# A minibinder for a charged face of a Nocardia terpenica DUF6841 protein

The chemical problem at this site was how to bury surface among so many charges. The target, a DUF6841 domain-containing protein from Nocardia terpenica, offered helices and strands on which acidic and basic side chains surrounded a few nonpolar ones. A binder had to cover the nonpolar groups without leaving charges stranded away from water.

Target sequence, possibly one domain of the protein: MVNKTMAKPGVRGKVDIGPTIPRFVSIADEVSDWYTRYSQVFIDEVTCAEPNPESLLDYYAIPMWMVTPARTLVADEPQKMFDVINEEFRRMLATGYASAHDEDRVVRVLDERSVIIEATWVRYDRAGEEIERNRSQSTVVRTDKGWRIAIMSNVELD

Starting minibinder, 63 residues: MSEKVKRKMKRAKAMLDLVIELIENADDDDDDFFIEQLLYYFKKYLKRNLSPSDQIIFFAMLQ

Predicted complex (target, then binder):
Amino acid sequence: MVNKTMAKPGVRGKVDIGPTIPRFVSIADEVSDWYTRYSQVFIDEVTCAEPNPESLLDYYAIPMWMVTPARTLVADEPQKMFDVINEEFRRMLATGYASAHDEDRVVRVLDERSVIIEATWVRYDRAGEEIERNRSQSTVVRTDKGWRIAIMSNVELD
Amino acid sequence: MSEKVKRKMKRAKAMLDLVIELIENADDDDDDFFIEQLLYYFKKYLKRNLSPSDQIIFFAMLQ
């Protein structure tokens, strides 16, 4: 990283590191920084001329559990994870998606190898008009290859 | 109808067209997940972005 403060200052909200044991503060910061990198890769990929889920595969565990109000899907191999990401890209592009940022991020360290991140994603079209807002909760786990999202679920907004 | 409402209806139509495409190409349980997920976001979009009367107009215009 060339400059740790080069993240978008104008969109940077307060990160709420939830109740945590003092020795976990560095883990919370590490995973929060990791999540920012993941989010930027996701945004850059979905908005490029030919989006390719391949660049995002290293951010997810295999198996990865997606839980929605209607159904649970388990991506238990790389090709299935690829397909999950691709369908998310198709959905976002169908709405005219052009940019996004997260807000109200909460980071909760469960232990040295498990972290819960919850954030609200706000998505905009080319005219700057908000097109959707969705809050998600991710369980992020430490693996031999780094941090990976293992569970993702929706959080209902008021 | 205002231009803002027209844009919202066009976006809703694009989401619905994608739902229909997924249903027409559905093969297995994973496709069901994708269809249900897109329907969830489509319904959420309608509720957040179109008044009840505009939702009625939207569905009437699909005929």

All structures and outcomes here were computed, and none came from a binding experiment.

In the starting model, binder helix 1 lay along target R90 and T95 and reached D125 and E129. Helix 2 ran from target L73 and R71 past R91 to R133. Residue numbers above 63 always belong to the target, and the others to the binder. Each round made substitutions in the best design so far and was compared with it.

## Helix 1 and the target's T95 patch

In round 1, the binder bearing R7Y+M15T was predicted to engage the target far less tightly than the starting design. R7 had formed a salt bridge with target E129, and M15 had packed against T95. Tyrosine has no positive charge to offer, while threonine is shorter than methionine and less suited to a helix. Either could have mattered, but the variant had no reliable placement from which to read new contacts.

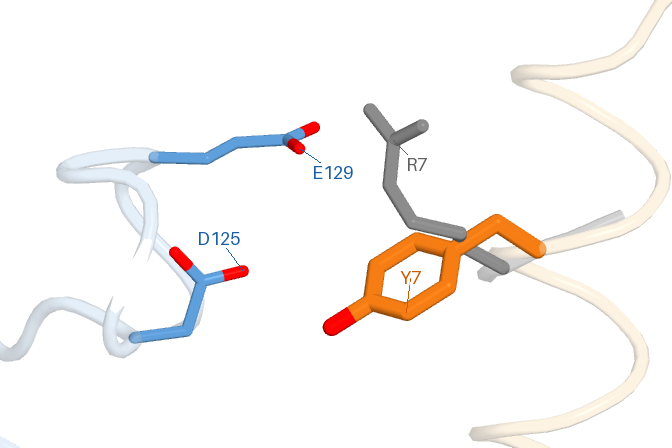
R7Y laid onto the earlier pose near target D125 and E129, with the old side chain gray, the new one orange and target residues blue. In every panel, a dashed line is a polar contact in that particular model; the text counts only contacts that most of the models share.

Per the model, R11Q+Y45L in round 2 probably lowered affinity. R11 had hydrogen-bonded to the backbone of target T95, packed against T95 and I131, and paired with D125, whereas Y45 on helix 2 had only grazed I131. The variant's pose was uncertain. Losing the arginine's charge and reach seemed the likelier cause, though the two effects could not be separated.

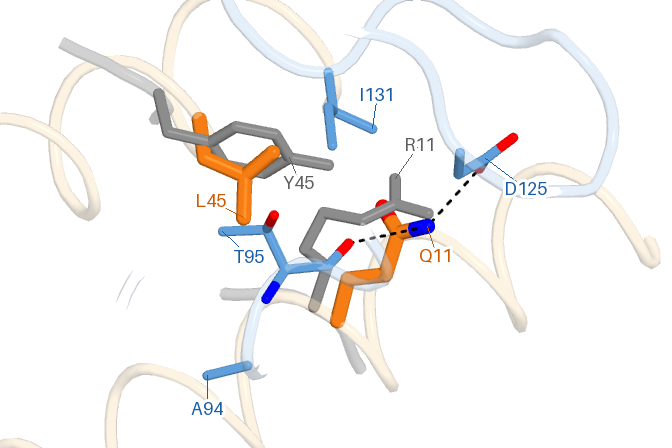
R11Q+Y45L with target A94, T95, D125 and I131.

## Helix 2 from target L73 to I131

The F34Y+Y41F variant of round 3 was expected to gain affinity, and it became the best design so far. Y34 kept the phenylalanine's packing against target L73, V84 and E87, while F41 stayed on R91 and added N134. In effect, a hydroxyl moved from one ring to another. It may have suited the partly polar rim at position 34 better than the surroundings of position 41, but neither substitution was tested alone.

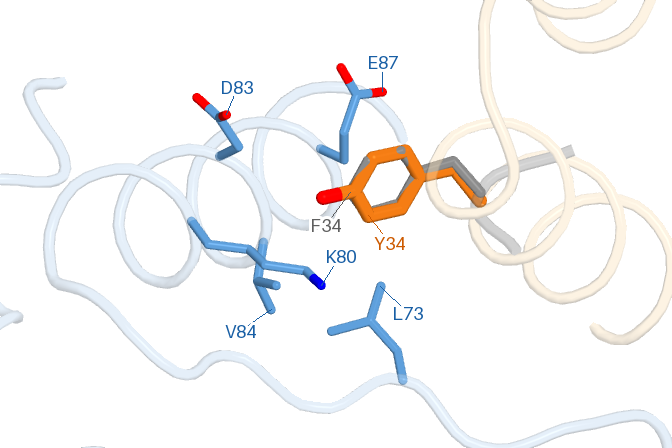
F34Y with target L73, K80, D83, V84 and E87.

For round 4, the model suggested that R11S+Y34H severely hindered recognition, and it could not place the binder with confidence. Serine is too short to span the arginine's contacts from target T95 to D125. Histidine is smaller and more polar than tyrosine and would presumably cover L73 and V84 less well. Both helices may therefore have loosened together.

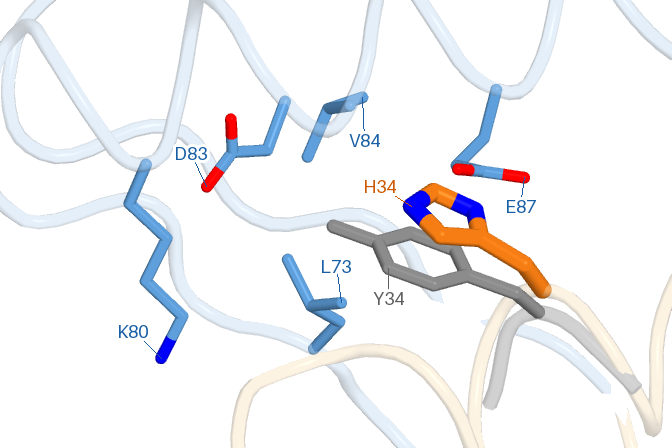
Y34H laid onto the earlier pose beside target L73, K80, D83, V84 and E87.

Following N49H in round 5, the binder was predicted to bind more strongly, and the substitution was kept. N49, on helix 2, had only brushed target E130 and I131, whereas H49 hydrogen-bonded to the I131 backbone. The imidazole's slightly longer reach plausibly let it satisfy a main-chain group on that strand. Elsewhere, binder D32 gained a salt bridge with R71 and F41 gained packing against E132, so a small adjustment of the helix may have contributed.

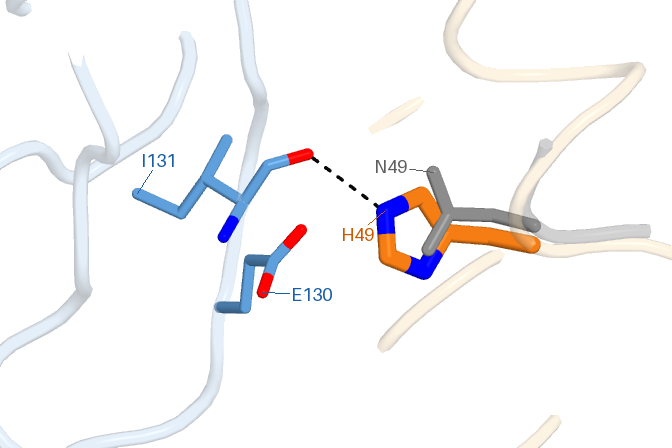
N49H with target E130 and I131.

With E36D+L38N in round 6, the binder was computed to bind more avidly, and both substitutions were carried forward. D36 retained the glutamate's packing and salt bridge with target R71, and N38 lay against R91 as leucine had. The unchanged partners did not explain the gain. A shorter acid has less flexibility to lose on pairing, and an amide may suit an arginine neighbour better than a hydrocarbon does, but both ideas remained conjecture.

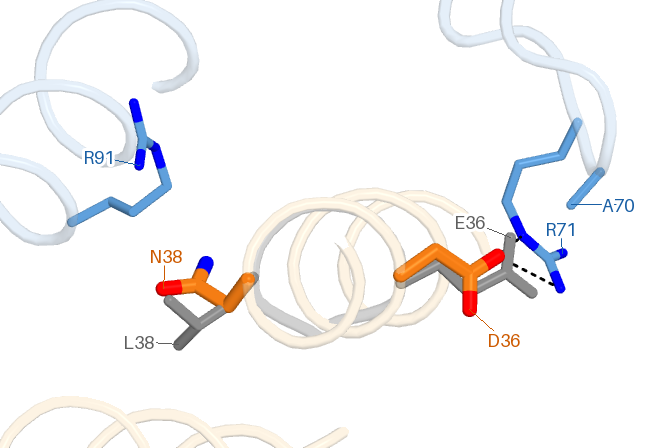
E36D+L38N with target A70, R71 and R91.

## Both helices around target T95 and R91

In round 7, the binder bearing M15Q+Q37N was predicted to engage the target much less tightly than the best design so far, and no dependable pose emerged. M15 had rested on target T95, while Q37 had been only marginally in touch with T68, R91 and N154. Glutamine is about as long as methionine but far more polar. Since both variants that replaced M15 had fared very poorly, a nonpolar group beside T95 looked important, although each had included a second change.

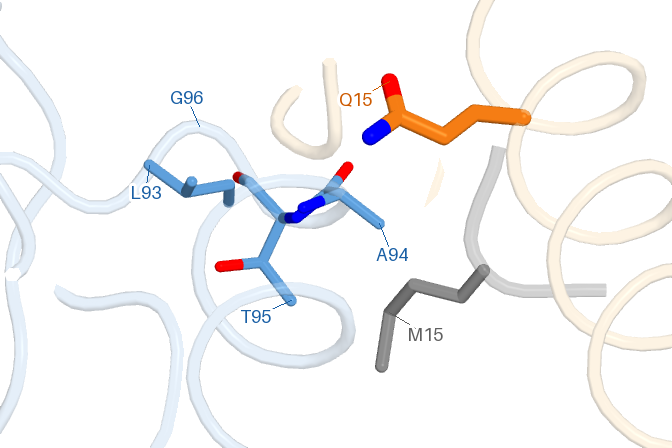
M15Q laid onto the earlier pose near target L93, A94, T95 and G96.

Per the model, R11S+D36E in round 8 probably reduced affinity. S11 still packed against target T95 but lost the backbone hydrogen bond and the contacts with D125 and I131. E36 left R71 and merely skimmed A70, although glutamate here had paired with R71 in earlier designs. Binder K4 replaced R7 as the partner of E129, and other hydrogen bonds shifted. Either substitution could have contributed to the decline.

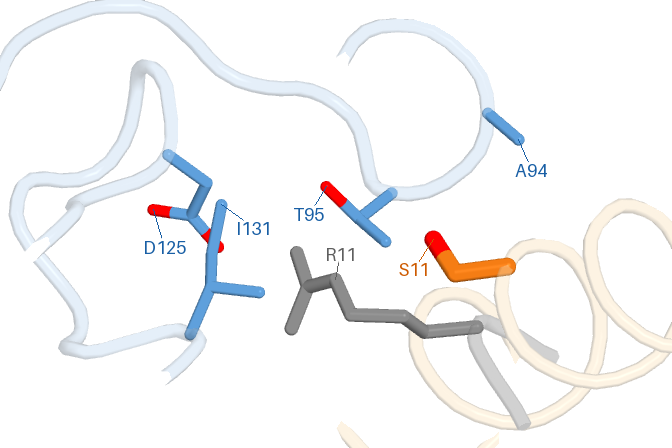
R11S with target A94, T95, D125 and I131.

The Q37N variant of round 9 was expected to keep the affinity of the best design so far, and it was not adopted. The shorter amide traded faint contacts with target T68, R91 and N154 for equally faint ones with E87, E88 and R91. Position 37 apparently contributed little in either form, which pointed to M15Q as the main source of the loss in round 7.

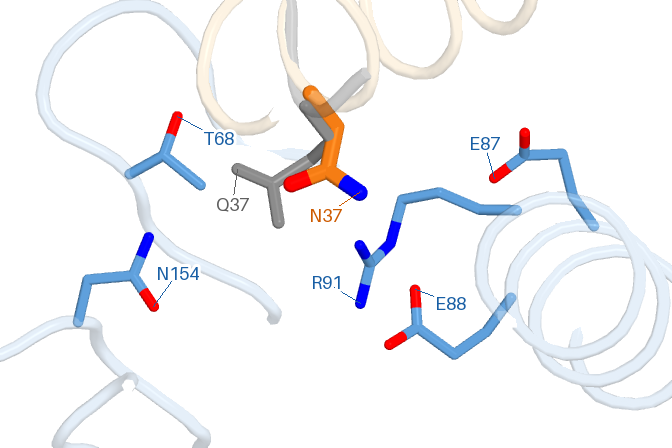
Q37N with target T68, E87, E88, R91 and N154.

For round 10, the model suggested that R11M+L18F hindered recognition. M11 preserved the packing against target T95, D125 and I131, but could make neither the hydrogen bond nor the salt bridge. F18 spread from R90 onto R91 and A94, while on helix 2, Y34 lost V84 and H49 lost its hold on I131. Nonpolar bulk seemed a poor replacement for the arginine's polar tip, though the larger ring might also have displaced the binder.

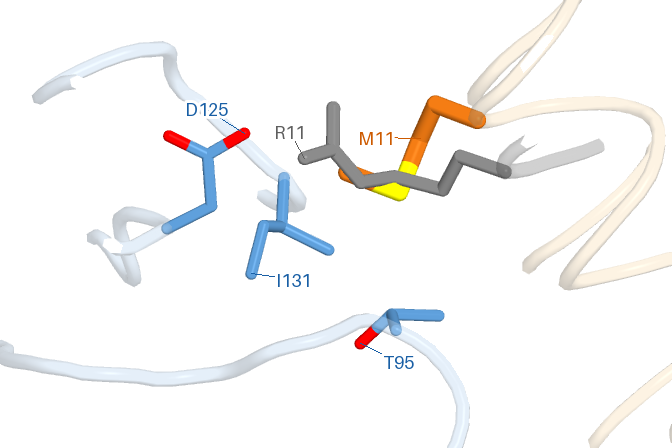
R11M with target T95, D125 and I131.

Following R11S alone in round 11, the binder was predicted to bind more weakly. Serine made only glancing contact with target A94 and T95, leaving D125 without its partner. Binder K4 again took over E129 and A14 settled against A94, while Y40 and K44 lost hydrogen bonds to E156 and N134. This round isolated the cost of replacing R11, which could have accounted for round 8. The steeper fall in round 4 hinted that Y34H had added a penalty, albeit in an earlier design.

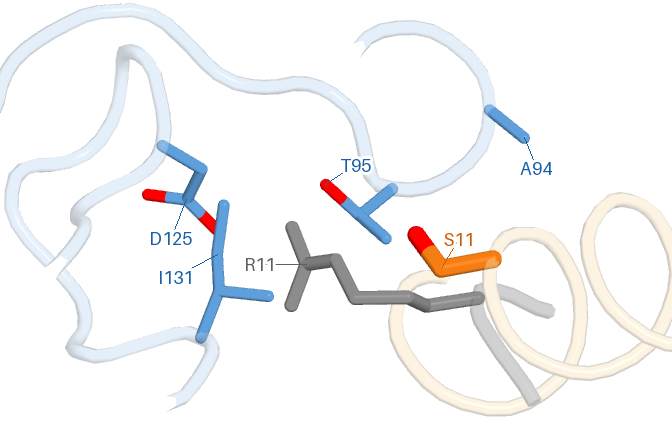
R11S as a single substitution, with target A94, T95, D125 and I131.

## The target's basic rim at R71, K80 and R90

With E21W+D30W in round 12, the binder was computed to bind less avidly. E21 and D30 had formed salt bridges with target R90 and K80. W21 lay against R90, and W30 covered M66, L73, V74, A75, K80 and V84, but binder D32 and D36 lost their packing on R71. The broader contact did not compensate, perhaps because the rings removed complementary charge or nudged the start of helix 2 out of place.

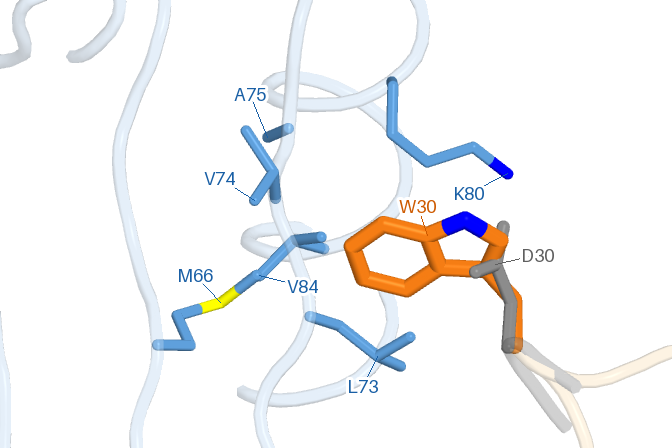
D30W with target M66, L73, V74, A75, K80 and V84.

In round 13, the binder bearing D30E+R48K was predicted to engage the target about as tightly as the best design so far, which was retained. E30 packed against target L73 and K80 but lost the salt bridge and approached the like-charged D83. K48 made no lasting contact, giving up both the arginine's salt bridge with E130 and its unfavourable proximity to R133. The links from R7 to E129, Y40 to E156 and K44 to N134 also disappeared. These polar contacts seemed dispensable, unless relief near R133 had offset their loss.

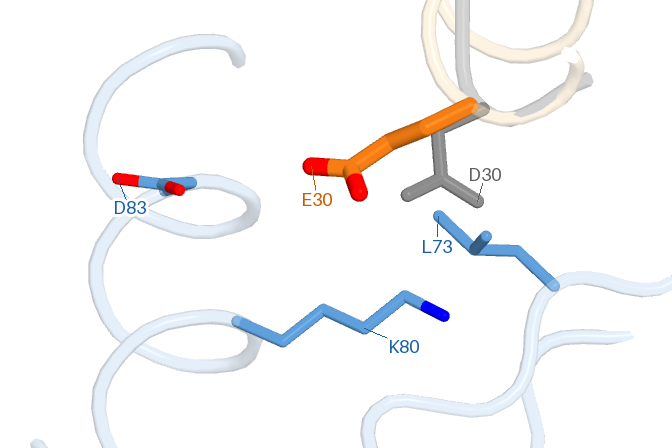
D30E with target L73, K80 and D83.

Per the model, F33H+Q37R in round 14 probably left affinity about where it was, and neither was kept. H33 maintained the phenylalanine's packing against target M66, R71 and L73 but lost T68. R37 gained a salt bridge with E88 while coming close to the positive R91. Attraction and repulsion may have cancelled there, or a gain at one position may have masked a loss at the other.

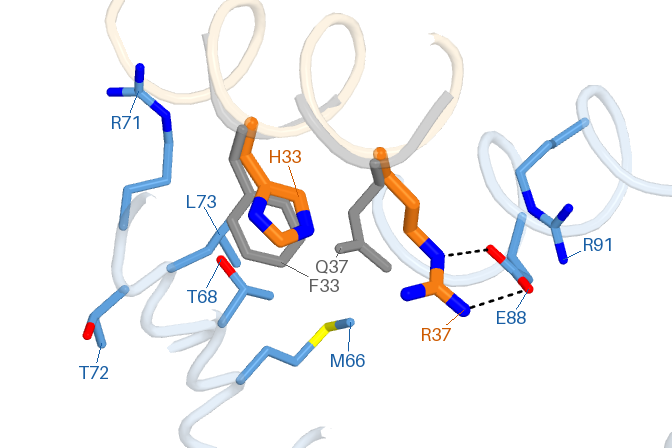
F33H+Q37R with target M66, T68, R71, T72, L73, E88 and R91.

The L22E+D30F variant of round 15 was expected to lose affinity. L22 had scarcely reached target E87 and R90, and E22 paired with R90 at the price of sitting near the negative E87. F30 gave up K80 and lay across L73, D83, V84 and E87, while binder Y34 lost V84. The new ring may have competed with Y34 for that surface. As glutamate had been tolerated without a salt bridge, bulk or lost negative charge at position 30 fitted the results better than that bridge alone, although neither aromatic was tested singly.

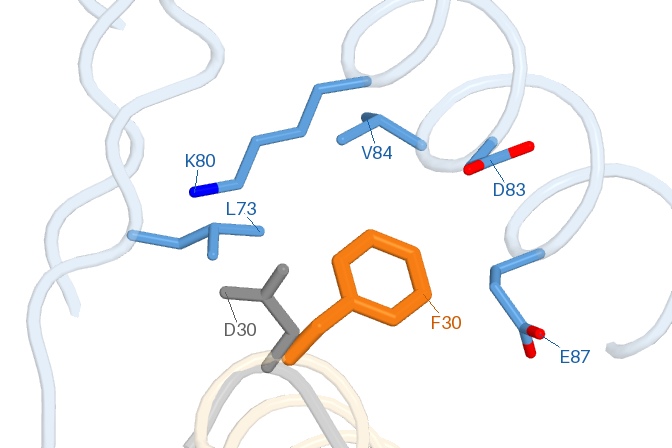
D30F with target L73, K80, D83, V84 and E87.

## The helix faces over target R91 and A94

For round 16, the model suggested that A14D+L18P greatly hindered recognition, and the binder's position was left unresolved. A14 had sat just within reach of target A94, and L18 had packed against R90. Aspartate would put a charge next to a methyl group, while proline removes a backbone hydrogen-bond donor and tends to kink a helix. Damage to helix 1 itself was a plausible explanation.

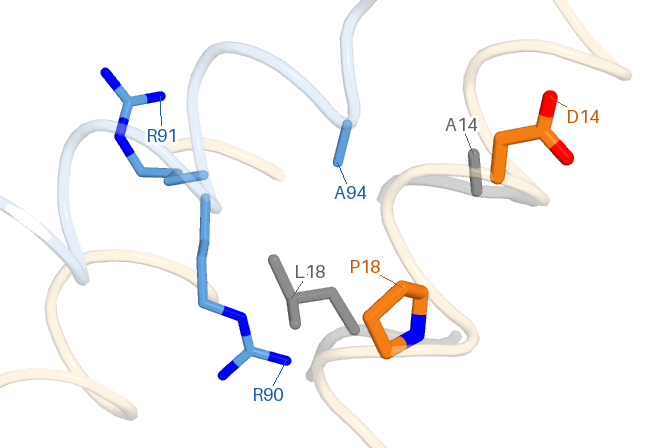
A14D+L18P laid onto the earlier pose near target R90, R91 and A94.

Following N38K+R48K in round 17, the binder was predicted to bind far more weakly, with no trustworthy pose. N38 had lain against target R91, and R48 had paired with E130. Because R48K had been tolerated in round 13, suspicion fell on N38K. Both leucine and asparagine had been accommodated at position 38, whereas lysine would bring a positive charge up against R91.

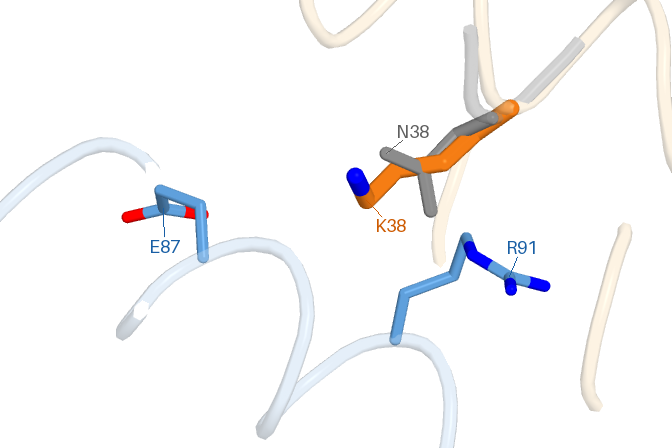
N38K with target E87 and R91.

With R11A+K44R in round 18, the binder was computed to bind less avidly. A11 kept only the packing against target T95. R44 preserved the lysine's hydrogen bond to the R133 backbone but lost the one to N134. As with serine at position 11, binder K4 replaced R7 at E129 and Y40 let go of E156. The resemblance suggested that removing R11 was again the main cost, though K44R was not isolated.

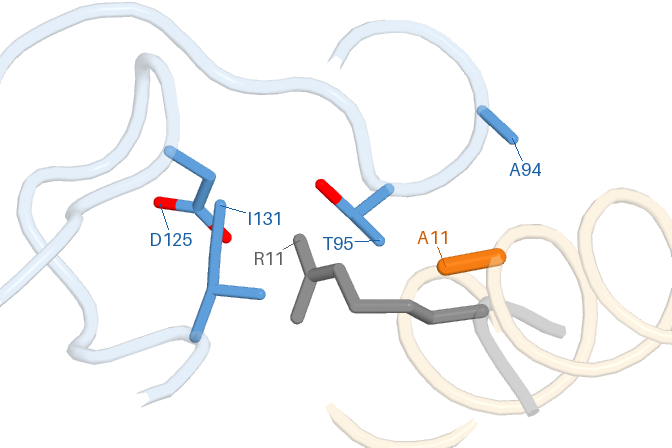
R11A with target A94, T95, D125 and I131.

## What this target wants from a binder

The best design overall came from round 6 and carried F34Y+E36D+L38N+Y41F+N49H, all on helix 2. It was predicted to bind far better than the starting design, with a confidently modelled interface.

Final sequence: MSEKVKRKMKRAKAMLDLVIELIENADDDDDDFYIDQNLYFFKKYLKRHLSPSDQIIFFAMLQ

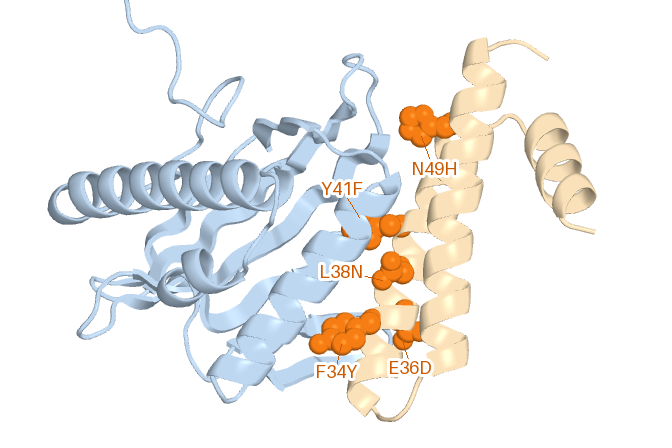
The final complex, with the target pale blue, the binder pale orange and the side chains that differ from the start as orange spheres.

On helix 1, the predictions favoured arginine at position 11, where one side chain could pack against target I131, hydrogen-bond to the T95 backbone and pair with D125. Every variant that replaced it fared worse. They also supported keeping methionine at 15 against T95 and, less directly, a small residue at 14 and leucine at 18.

On helix 2, they favoured histidine at 49 for the target's I131 backbone, the only gain traced to a single substitution. Tyrosine at 34 over L73 and V84 was favoured together with phenylalanine at 41 against R91, as was aspartate at 36 facing R71 together with asparagine at 38. Position 33 kept its packing on M66 and L73 with either ring tried, while positions 37 and 48 appeared permissive.

The predictions argued against positive charge at 38, proline within helix 1, and large aromatics in place of the acid at 30, though each was tested only in combination. New salt bridges beside a like charge brought no net predicted gain in the variants that made them, and neither did broader packing that came with lost contacts elsewhere.